# Designing a minibinder for a Sphingobacteriaceae cupin protein

The target is a cupin type-2 domain-containing protein from Sphingobacteriaceae.

Target sequence: MNDKQEVIHGHVIAEILPESGEFPNNPNLPVLVYKGSLFLHPEDEPGKILEIFDRNGWRNGWEGGIQDVHHYHRNTHEVLGVFCGTVDLQLGGPEGICVELGRGDAVVIPAGVAHKNINSSSDFLCAGAYPDGRDYDMNYGKEGDQDTIVAEISGVPIPVNDPLFGNAGPLPEHWR

Starting binder: GRIIIIFNITEKEYKIIKKLNDLQEKIRTESAKTKEYKKAKKKTFKEAKKNPKLRPLIDMFDD

Co-folded model of the target and the binder:
């Protein structure tokens, strides 16, 4: 009998994305997709999402869209929370997985994992943040020394808190 | 505004939460005055009230 969603613990998808082509991805830390975990009052949704992220140590927040080219950050992890519209997000490069995110969904993207907006509604908007407010670099998959890149990704600290749930939830469960 | 964070959601619960979230997005727009919106809200609330986990989401709705 089939219980695929039970194996992924309801609507939290945890997926390891190994190195693929020019994208290092992250062989140790899974992407975490939080389907329906944010229930939003229509007043100042991005501000409230960013407040939750900040209270859990995920800072340097912003609101906006997601680039329509494969890109990754080698020096930080990232959380995105969607407050308007929908996006089809490809994770892990051209051979990677695709997830649909809409209002109320979130995703935690480990350092190294490529992500790309494949398609979005015209009103798509999300809020983003980084552990400890780390600044981020921008990488498109044609960087030089792979050993240096992989070492840098591996050295990014694992955050103490899940961006939504704090000292509980998917991140401390899956990021060990 | 307010926000509620929900963990361990089943597929059935997700579908209801998505409908409630969409209703909240439109509650302060002209769509909320339509018969279609009011009918969808009433139907979705009836379904959601059957699940105690989802009751706080209903309580968040402002008129």
């Amino acid at each position: 009998m089939n219980d695929k969603q039970e194996v992924i613990h309801g609507h939290v998808i945890a997926e390891i994305l190994p190195e693929s082509g020019e994208f290092p991805n992250n062989p140790n830390l899974p992407v975490l997709v939080y389907k329906g975990s944010l229930f939003l009052h229509p007043e100042d949704e991005p501000g409230k999402i960013l407040e939750i992220f900040d209270r859990n140590g995920w800072r340097n927040g912003w609101e906006g869209g997601i680039q329509d080219v494969h890109h990754y950050h080698r020096n930080t992890h990232e959380v995105l929370g969607v407050f308007c519209g929908t996006v089809d997000l490809q994770l892990g490069g051209p051979e990677g997985i695709c997830v649909e995110l809409g209002r109320g969904d979130a995703v935690v993207i480990p350092a190294g994992v490529a992500h790309k907006n494949i398609n979005s509604s015209s009103d798509f908007l999300c809020a983003g943040a980084y552990p400890d407010g780390r600044d981020y670099d921008m990488n498109y998959g044609k960087e030089g020394d792979q050993d240096t890149i992989v070492a840098e990704i591996s050295g990014v600290p694992i955050p103490v808190n899940d961006p939504l749930f704090g000292n509980a939830g998917p991140l401390p469960e899956h990021w060990r | 505004g307010r926000i509620i964070i929900i963990f361990n959601i089943t597929e059935k619960e997700y579908k209801i939460i998505k409908k409630l979230n969409d209703l909240q997005e439109k509650i302060r727009t002209e769509s909320a005055k339509t018969k279609e919106y009011k009918k969808a809200k009433k139907k979705t609330f009836k379904e959601a009230k059957k699940n105690p986990k989802l009751r706080p989401l209903i309580d968040m709705f402002d008129d």

Every structure and binding verdict here comes from computation, with no experimental measurement behind it.

## The helices facing target Phe39 and Arg103

What do Gln24Met and Glu25Gln do in the binder's first helix?

Result: The variant is far superior by the score and becomes the parent sequence. Met24 keeps the old glutamine's contacts with target Phe39 and Pro42 and adds His41, a ring-rich surface suited to a flexible, nonpolar side chain. Gln25 still rests on target Arg103 but no longer puts a negative charge near Asp123. Either mutation could account for the gain.

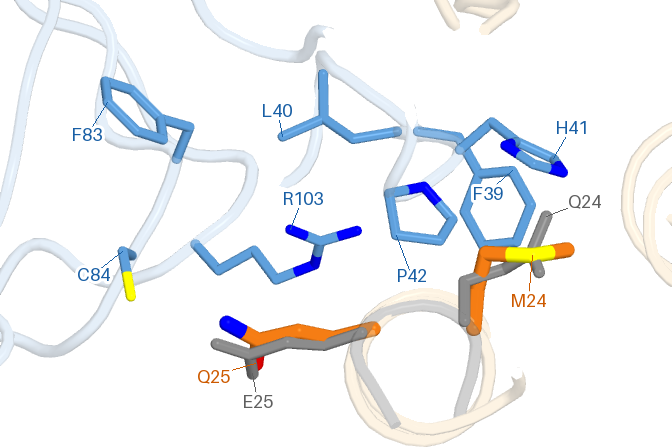
Gln24Met and Glu25Gln near target Phe39, His41, Pro42 and Arg103, with old side chains gray, new ones orange and target residues blue. These views use one predicted model apiece and draw its polar contacts as dashes; only those that persist from model to model count as bonds in the text.

What about Gln25Arg with Leu57Ile, in the third helix?

Result: The pair is predicted to destabilize the complex greatly. Both positions keep their target partners, Arg103 and Phe39 respectively, but binder Ile4 loses its packing on Phe39. Facing arginine with arginine may be costly, as may isoleucine's different shape.

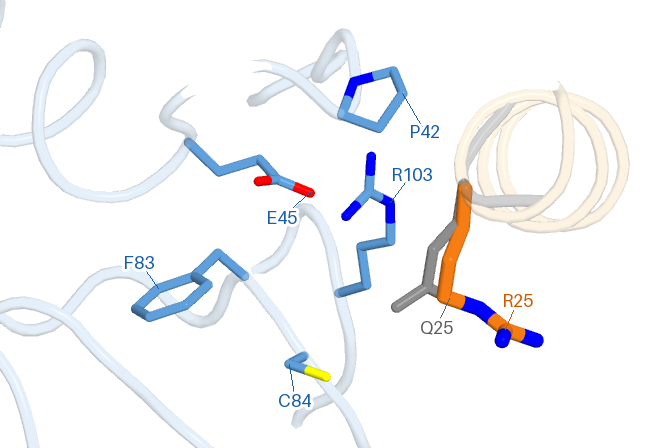
Gln25Arg beside target Arg103, Pro42 and Glu45.

How does the binder respond to Asn8Ala and Leu57Tyr?

Result: It is less likely to bind, by the model. Loop position 8 only grazes the target either way. Tyr57 keeps target Phe39 and reaches Ile8, but binder Arg2 loses its backbone hydrogen bond to His41, and binder Ile3 and Ile5 lose some packing. The larger ring may unsettle the binder's strand.

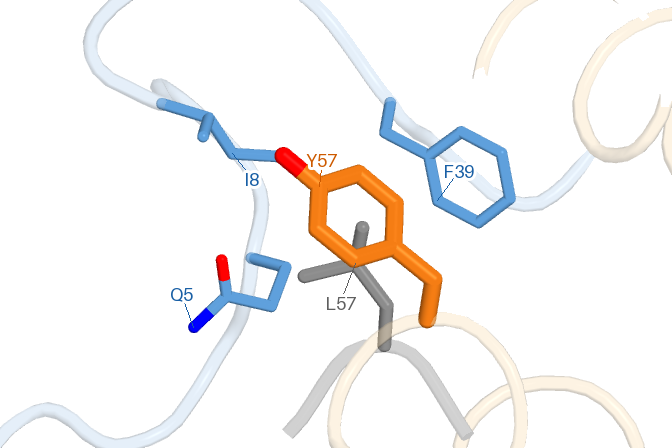
Leu57Tyr with target Gln5, Ile8 and Phe39.

## The binder's strand and adjoining loop

What follows from Arg2Tyr and Ile5Ser, at the binder's N-terminal end?

Result: This variant is inferior by the score. Ile5 packs against target Ile52, Leu164 and Phe165, a greasy patch that small, polar serine is poorly suited to fill. The binder shifts, losing the backbone hydrogen bonds from its positions 2 and 4 to target His41 and Phe39.

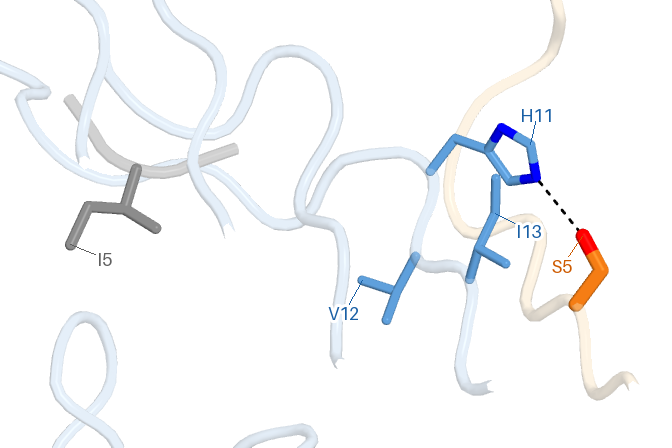
Ile5Ser near target His11, Val12 and Ile13, with the old binder overlaid on the new pose.

What happens with Phe7Met and Met24Ala?

Result: The model makes binding much less likely. Met7 leaves the phenylalanine's site on target Phe165 and Gly169 for His11. Ala24 is too short to do more than brush the Phe39 and Pro42 surface that methionine covers. Both losses of packing could matter.

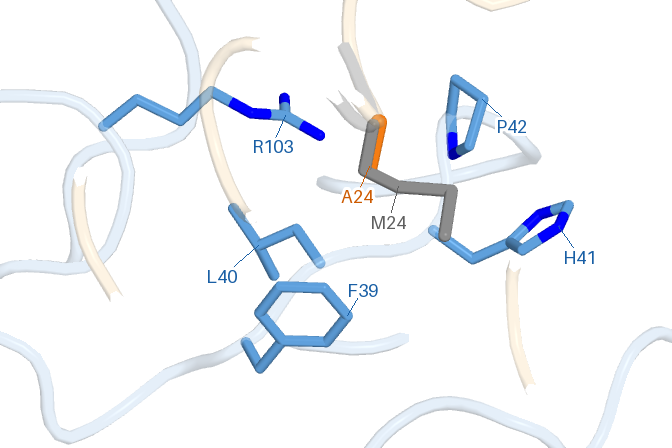
Met24Ala facing target Phe39, His41 and Pro42.

How do Ile9Ser and Glu11His fare where the loop meets the first helix?

Result: They are predicted to destabilize the complex. Ile9 lies against target Gly36, whereas serine finds no lasting partner. The new histidine touches target His11, as the glutamate does, so the missing nonpolar cover on Gly36 is the more visible change.

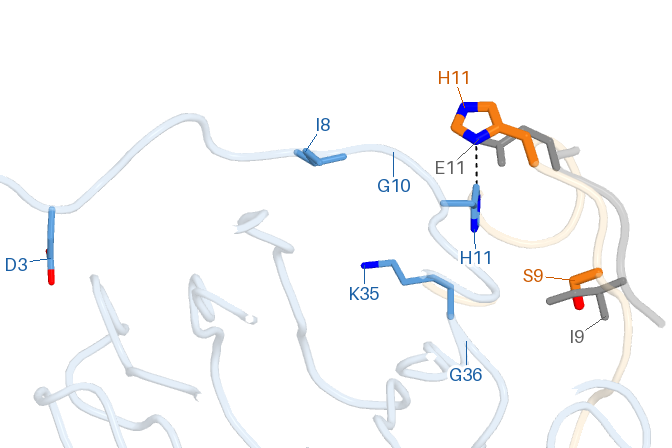
Ile9Ser and Glu11His near target His11, Lys35 and Gly36.

Do Ile4Leu and Asn8Leu change the fit?

Result: The variant is far inferior by the score. Ile4 both packs on target Phe39 and hydrogen bonds to its backbone. Leu4 pairs with target Ala14 instead, while Leu8 settles against His9 and Val12. Leucine favors strands less than isoleucine does, which may contribute to the change of partner.

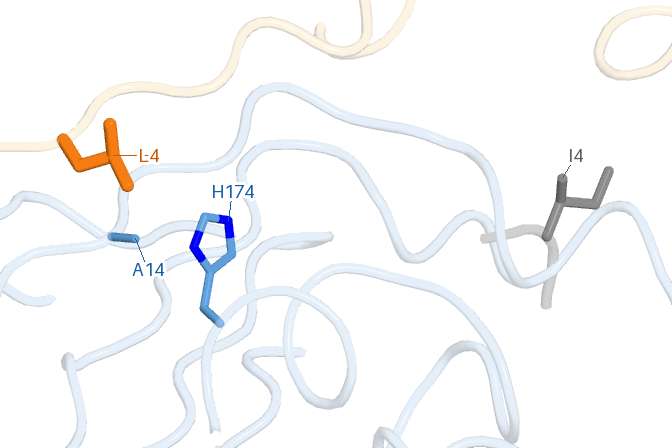
Ile4Leu near target Ala14 and His174, with the old binder overlaid on the new pose.

What if the binder takes Ile4Val and Gln25Asn, each one carbon smaller?

Result: A large destabilization of the complex is predicted. Val4 keeps the backbone bond to target Phe39 but loses the packing. Asn25 still touches target Arg103, yet nearby binder Asn21 loses its hydrogen bonds to the backbone of Leu38 and Leu40. Side-chain reach may matter at either position.

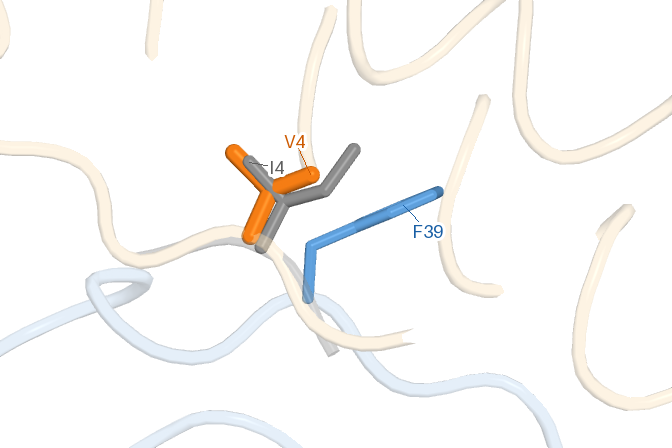
Ile4Val beside target Phe39.

What comes of Phe7Tyr and Leu20Phe?

Result: This binder is much less likely to bind, by the model. Tyr7 keeps target Phe165 and Gly169, adds Pro170 and hydrogen bonds to Glu173. Phe20 stays on target Phe39, though binder Asn21 loses a hydrogen bond to Arg103. These contacts do not readily explain so large a drop.

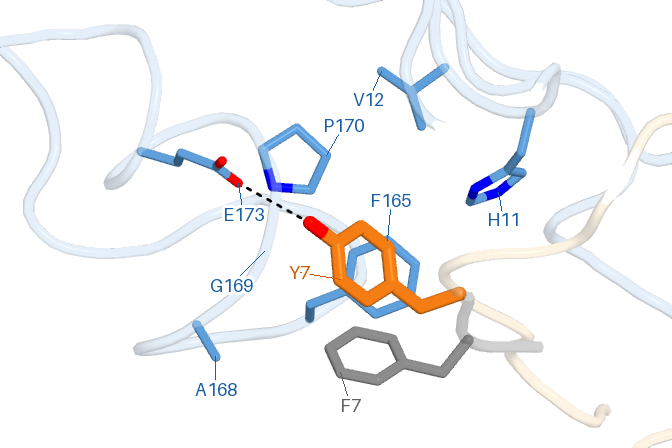
Phe7Tyr among target Phe165, Gly169, Pro170 and Glu173.

## Along the target's Gly36 to Pro42 stretch

What is the effect of Ile9Pro and Ile27Lys?

Result: The pair is predicted to stabilize the complex, and this variant becomes the parent sequence. Pro9 retains the contact with target Gly36 and may stiffen the loop. In the first helix, Lys27 keeps isoleucine's contact with target Pro42, and its longer chain also reaches His41. Their separate contributions are unknown.

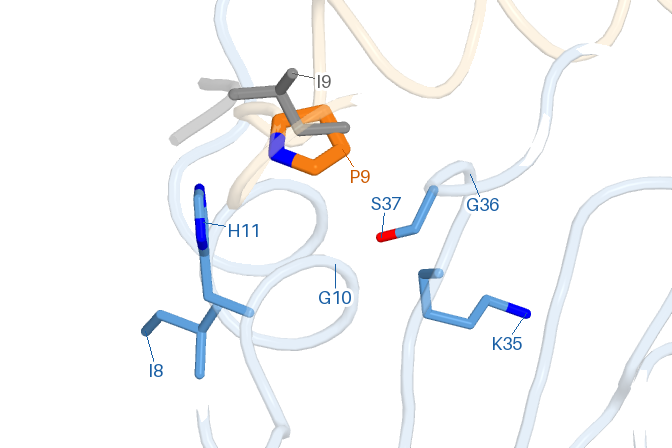
Ile9Pro near target His11, Gly36 and Ser37.

How do Asn8Tyr and Lys27Arg compare with this parent?

Result: The score rates them inferior. Where asparagine hardly meets the target, Tyr8 packs on Val12, Gly169 and Pro170 and hydrogen bonds to Glu173. Arg27 trades lysine's packing on target His41 and Pro42 for a hydrogen bond to His41. That packing may be worth more than the added contacts.

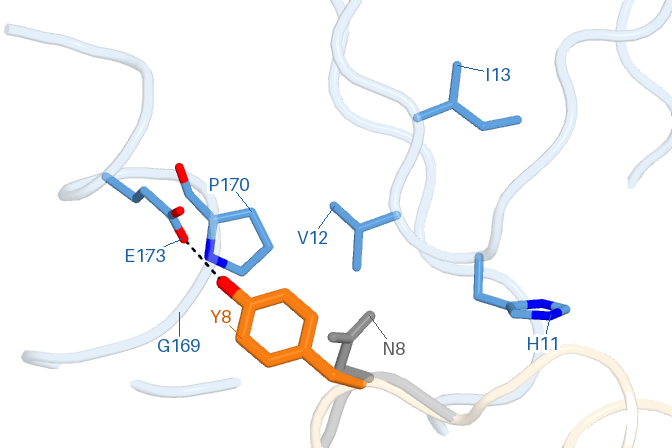
Asn8Tyr with target Val12, Gly169, Pro170 and Glu173.

What do Ile6Leu and Gln25Ala bring?

Result: Binding becomes far less likely, by the model. Leu6 preserves the backbone hydrogen bonds to target Ser37 but loses Phe39, and binder Pro9 comes off Gly36. Ala25 still touches target Arg103, with less side chain to offer. Thinner packing at either site may be responsible.

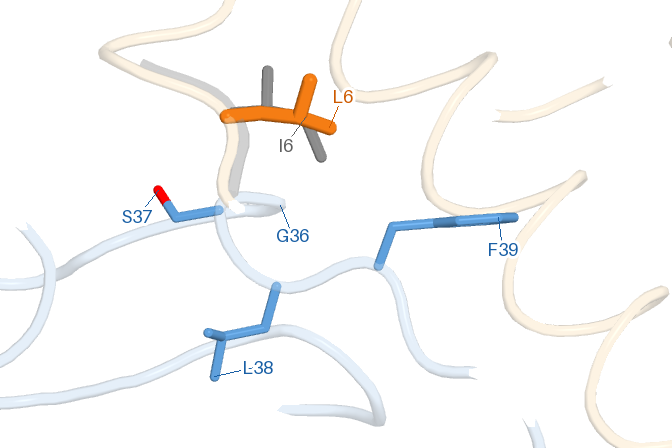
Ile6Leu alongside target Gly36, Ser37, Leu38 and Phe39.

What happens when Met24Leu and Met60Ile replace the binder's methionines?

Result: The variant scores as far inferior. Leu24 loses target Pro42, and Ile60, in the third helix, keeps Phe39 but loses Leu40 and His41. Binder Arg2 also gives up its backbone bond to His41. The shorter, branched side chains probably cannot follow this surface as methionine does.

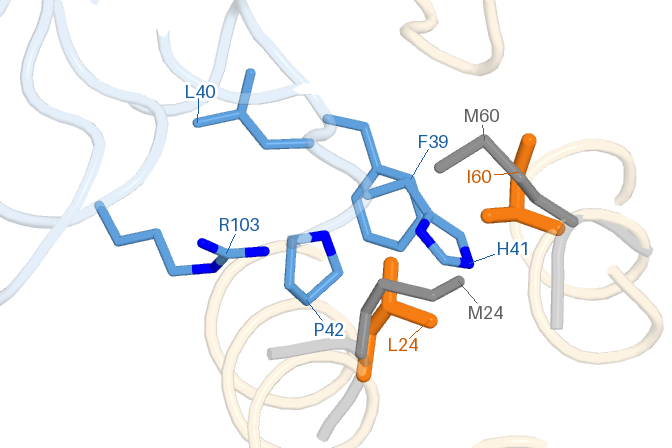
Met24Leu and Met60Ile around target Phe39, Leu40, His41 and Pro42.

## The strand and helix along the target's edge

How does Phe7Tyr behave when paired with Arg2Ser?

Result: The two are about level with the parent by the score, and neither is carried forward. Ser2 keeps the bond to target His41, which needs only backbone atoms, and touches Lys48. Tyr7 packs on target Phe165 and Gly169 as phenylalanine does. This hints that Leu20Phe drove the earlier drop, although the two variants have different parents.

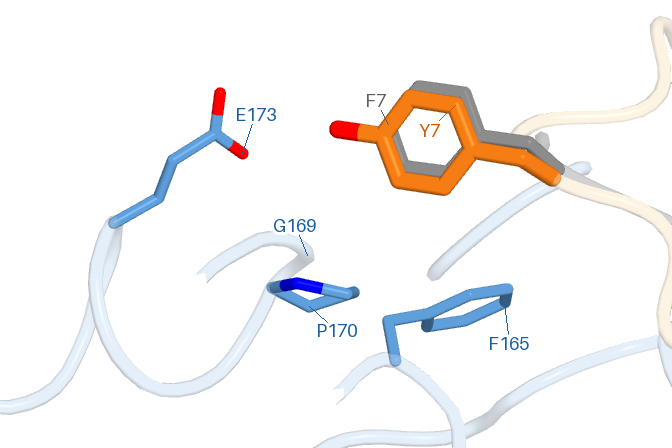
Phe7Tyr near target Phe165, Gly169, Pro170 and Glu173.

What about Ile3Val and Leu20Tyr?

Result: They are predicted to destabilize the complex severely, and no reliable binding arrangement emerges. In the parent, Ile3 packs against target Leu40, Lys48 and Ile49, and Leu20 against Phe39. Valine may underfill the first site, or an aromatic ring may crowd the second, which would also fit Leu20Phe.

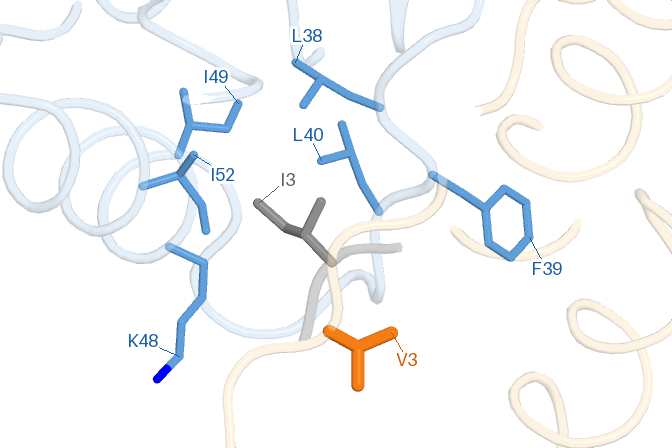
Ile3Val near target Leu40, Lys48, Ile49 and Ile52, with the variant overlaid on the parent's pose.

How do the polar mutations Ile3Asp and Ile6Thr play out?

Result: The model finds this variant far less likely to bind. Asp3 makes no stable contact, Thr6 loses the hydrogen bonds to target Ser37, and the binder moves, breaking its backbone pairing with Phe39 and His41. Burying a charge in Ile3's largely nonpolar site would be costly, a plausible reason for the move.

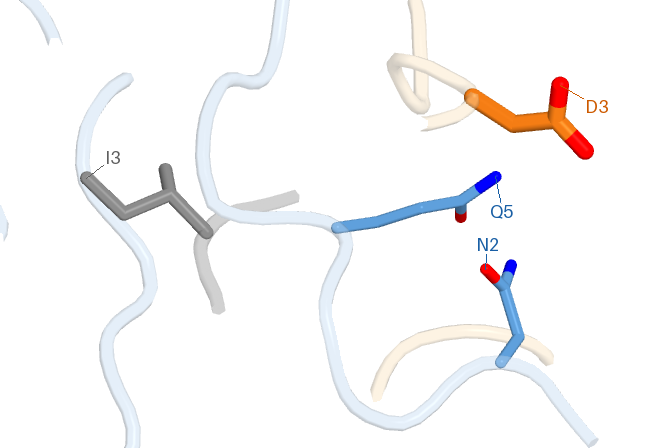
Ile3Asp near target Asn2 and Gln5, with the old binder overlaid on the new pose.

What do Lys18Arg and Pro52Lys do, at two helix positions without steady target contacts?

Result: The variant is superior by the score and takes over as the parent sequence. Arg18 forms salt bridges with target Glu100 and Asp105, despite the like charge of nearby Lys35, and binder Tyr14 gains packing on Asp105. Lys52 stays off the target. The salt bridges are a likely explanation, but removing the proline could also help the binder's third helix.

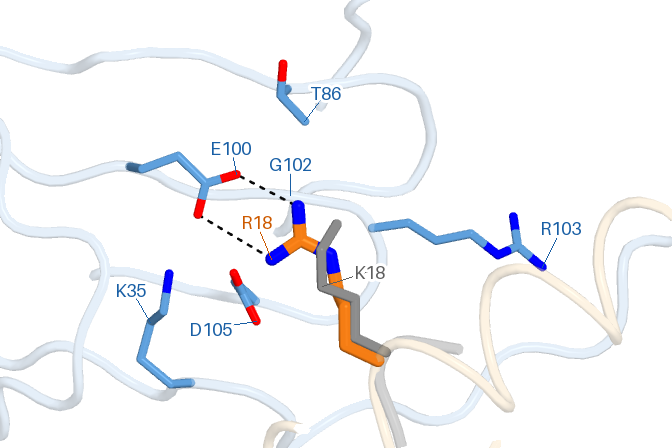
Lys18Arg with target Lys35, Glu100 and Asp105.

## The surface around target Phe39 and His41

What is the outcome of Met24Trp and Leu57Val?

Result: A large loss of complex stability is predicted, and the model cannot place the binder with confidence. Tryptophan may be too bulky for Met24's place on target Phe39, His41 and Pro42, while valine may fall short of Leu57's contact with Phe39.

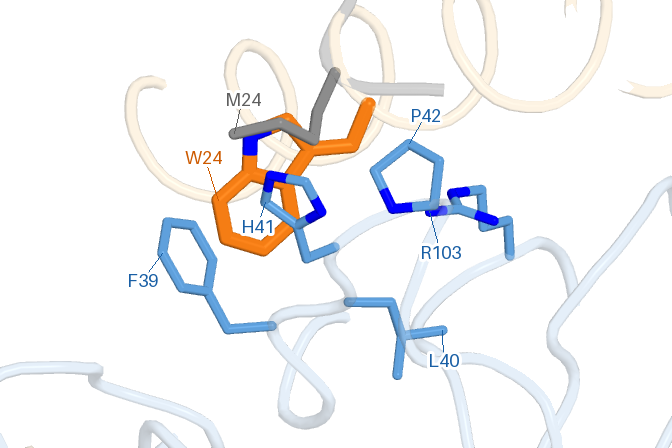
Met24Trp beside target Phe39, His41 and Pro42.

How does the complex respond to Lys27Ala and Met60Asn?

Result: By the score, the variant is far inferior. Ala27 loses lysine's contact with target His41, and Asn60 loses methionine's contacts with Phe39, Leu40 and His41. Both replacements are shorter, and the lost cover probably outweighs small gains by binder Ile6 and Pro9.

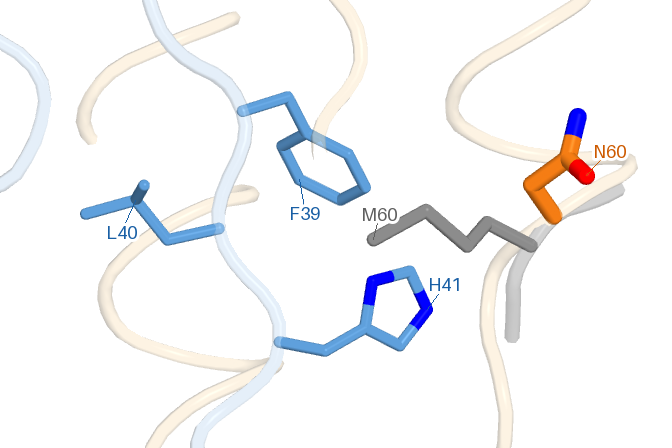
Met60Asn near target Phe39, Leu40 and His41.

## What this target wants from a binder

The best design carries Ile9Pro, Lys18Arg, Gln24Met, Glu25Gln, Ile27Lys and Pro52Lys. It is far superior to the start by the score, with a confidently predicted interface.

Final binder: GRIIIIFNPTEKEYKIIRKLNDLMQKKRTESAKTKEYKKAKKKTFKEAKKNKKLRPLIDMFDD

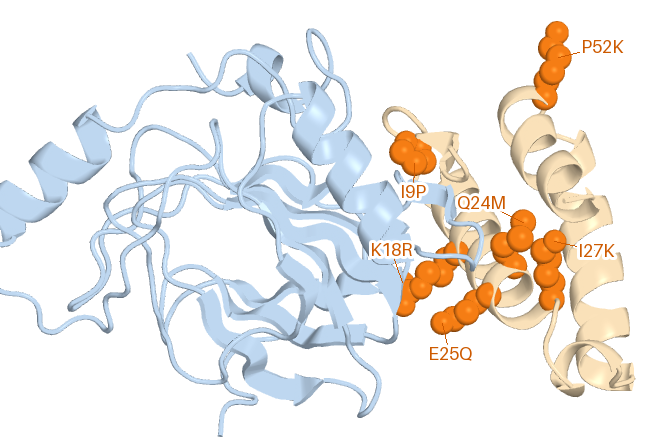
The final complex, with the target pale blue, the binder pale orange and side chains that differ from the start as orange spheres.

Because mutations come in pairs, single-position preferences are inferences. The predictions favor a binder whose positions 2, 4 and 6 pair through the backbone with target His41, Phe39 and Ser37, with isoleucine at 3 through 6. Binder Ile3 and Ile5 cover the nonpolar patch around target Ile52, an aromatic ring at 7 meets Phe165, and proline at 9 sits on Gly36.

Target Phe39 is the hub, surrounded by binder Ile4, Leu20, Met24, Leu57, Met60 and Phe61. The methionines extend to target His41, where binder Lys27 joins them. Around this core, the predictions favor binder Asn21 bonding to the backbone of target Leu38 and Leu40, neutral Gln25 against Arg103, and Arg18 paired with Glu100 and Asp105. Binder Arg28 keeps its original salt bridge to target Glu43.

The predictions disfavor variants that put polar residues in the strand's nonpolar sites, aromatic rings at 20, 24 or 57, or shorter side chains in place of the methionines. Even swaps between leucine and isoleucine appear risky here, and extra contacts alone do not ensure better predicted binding.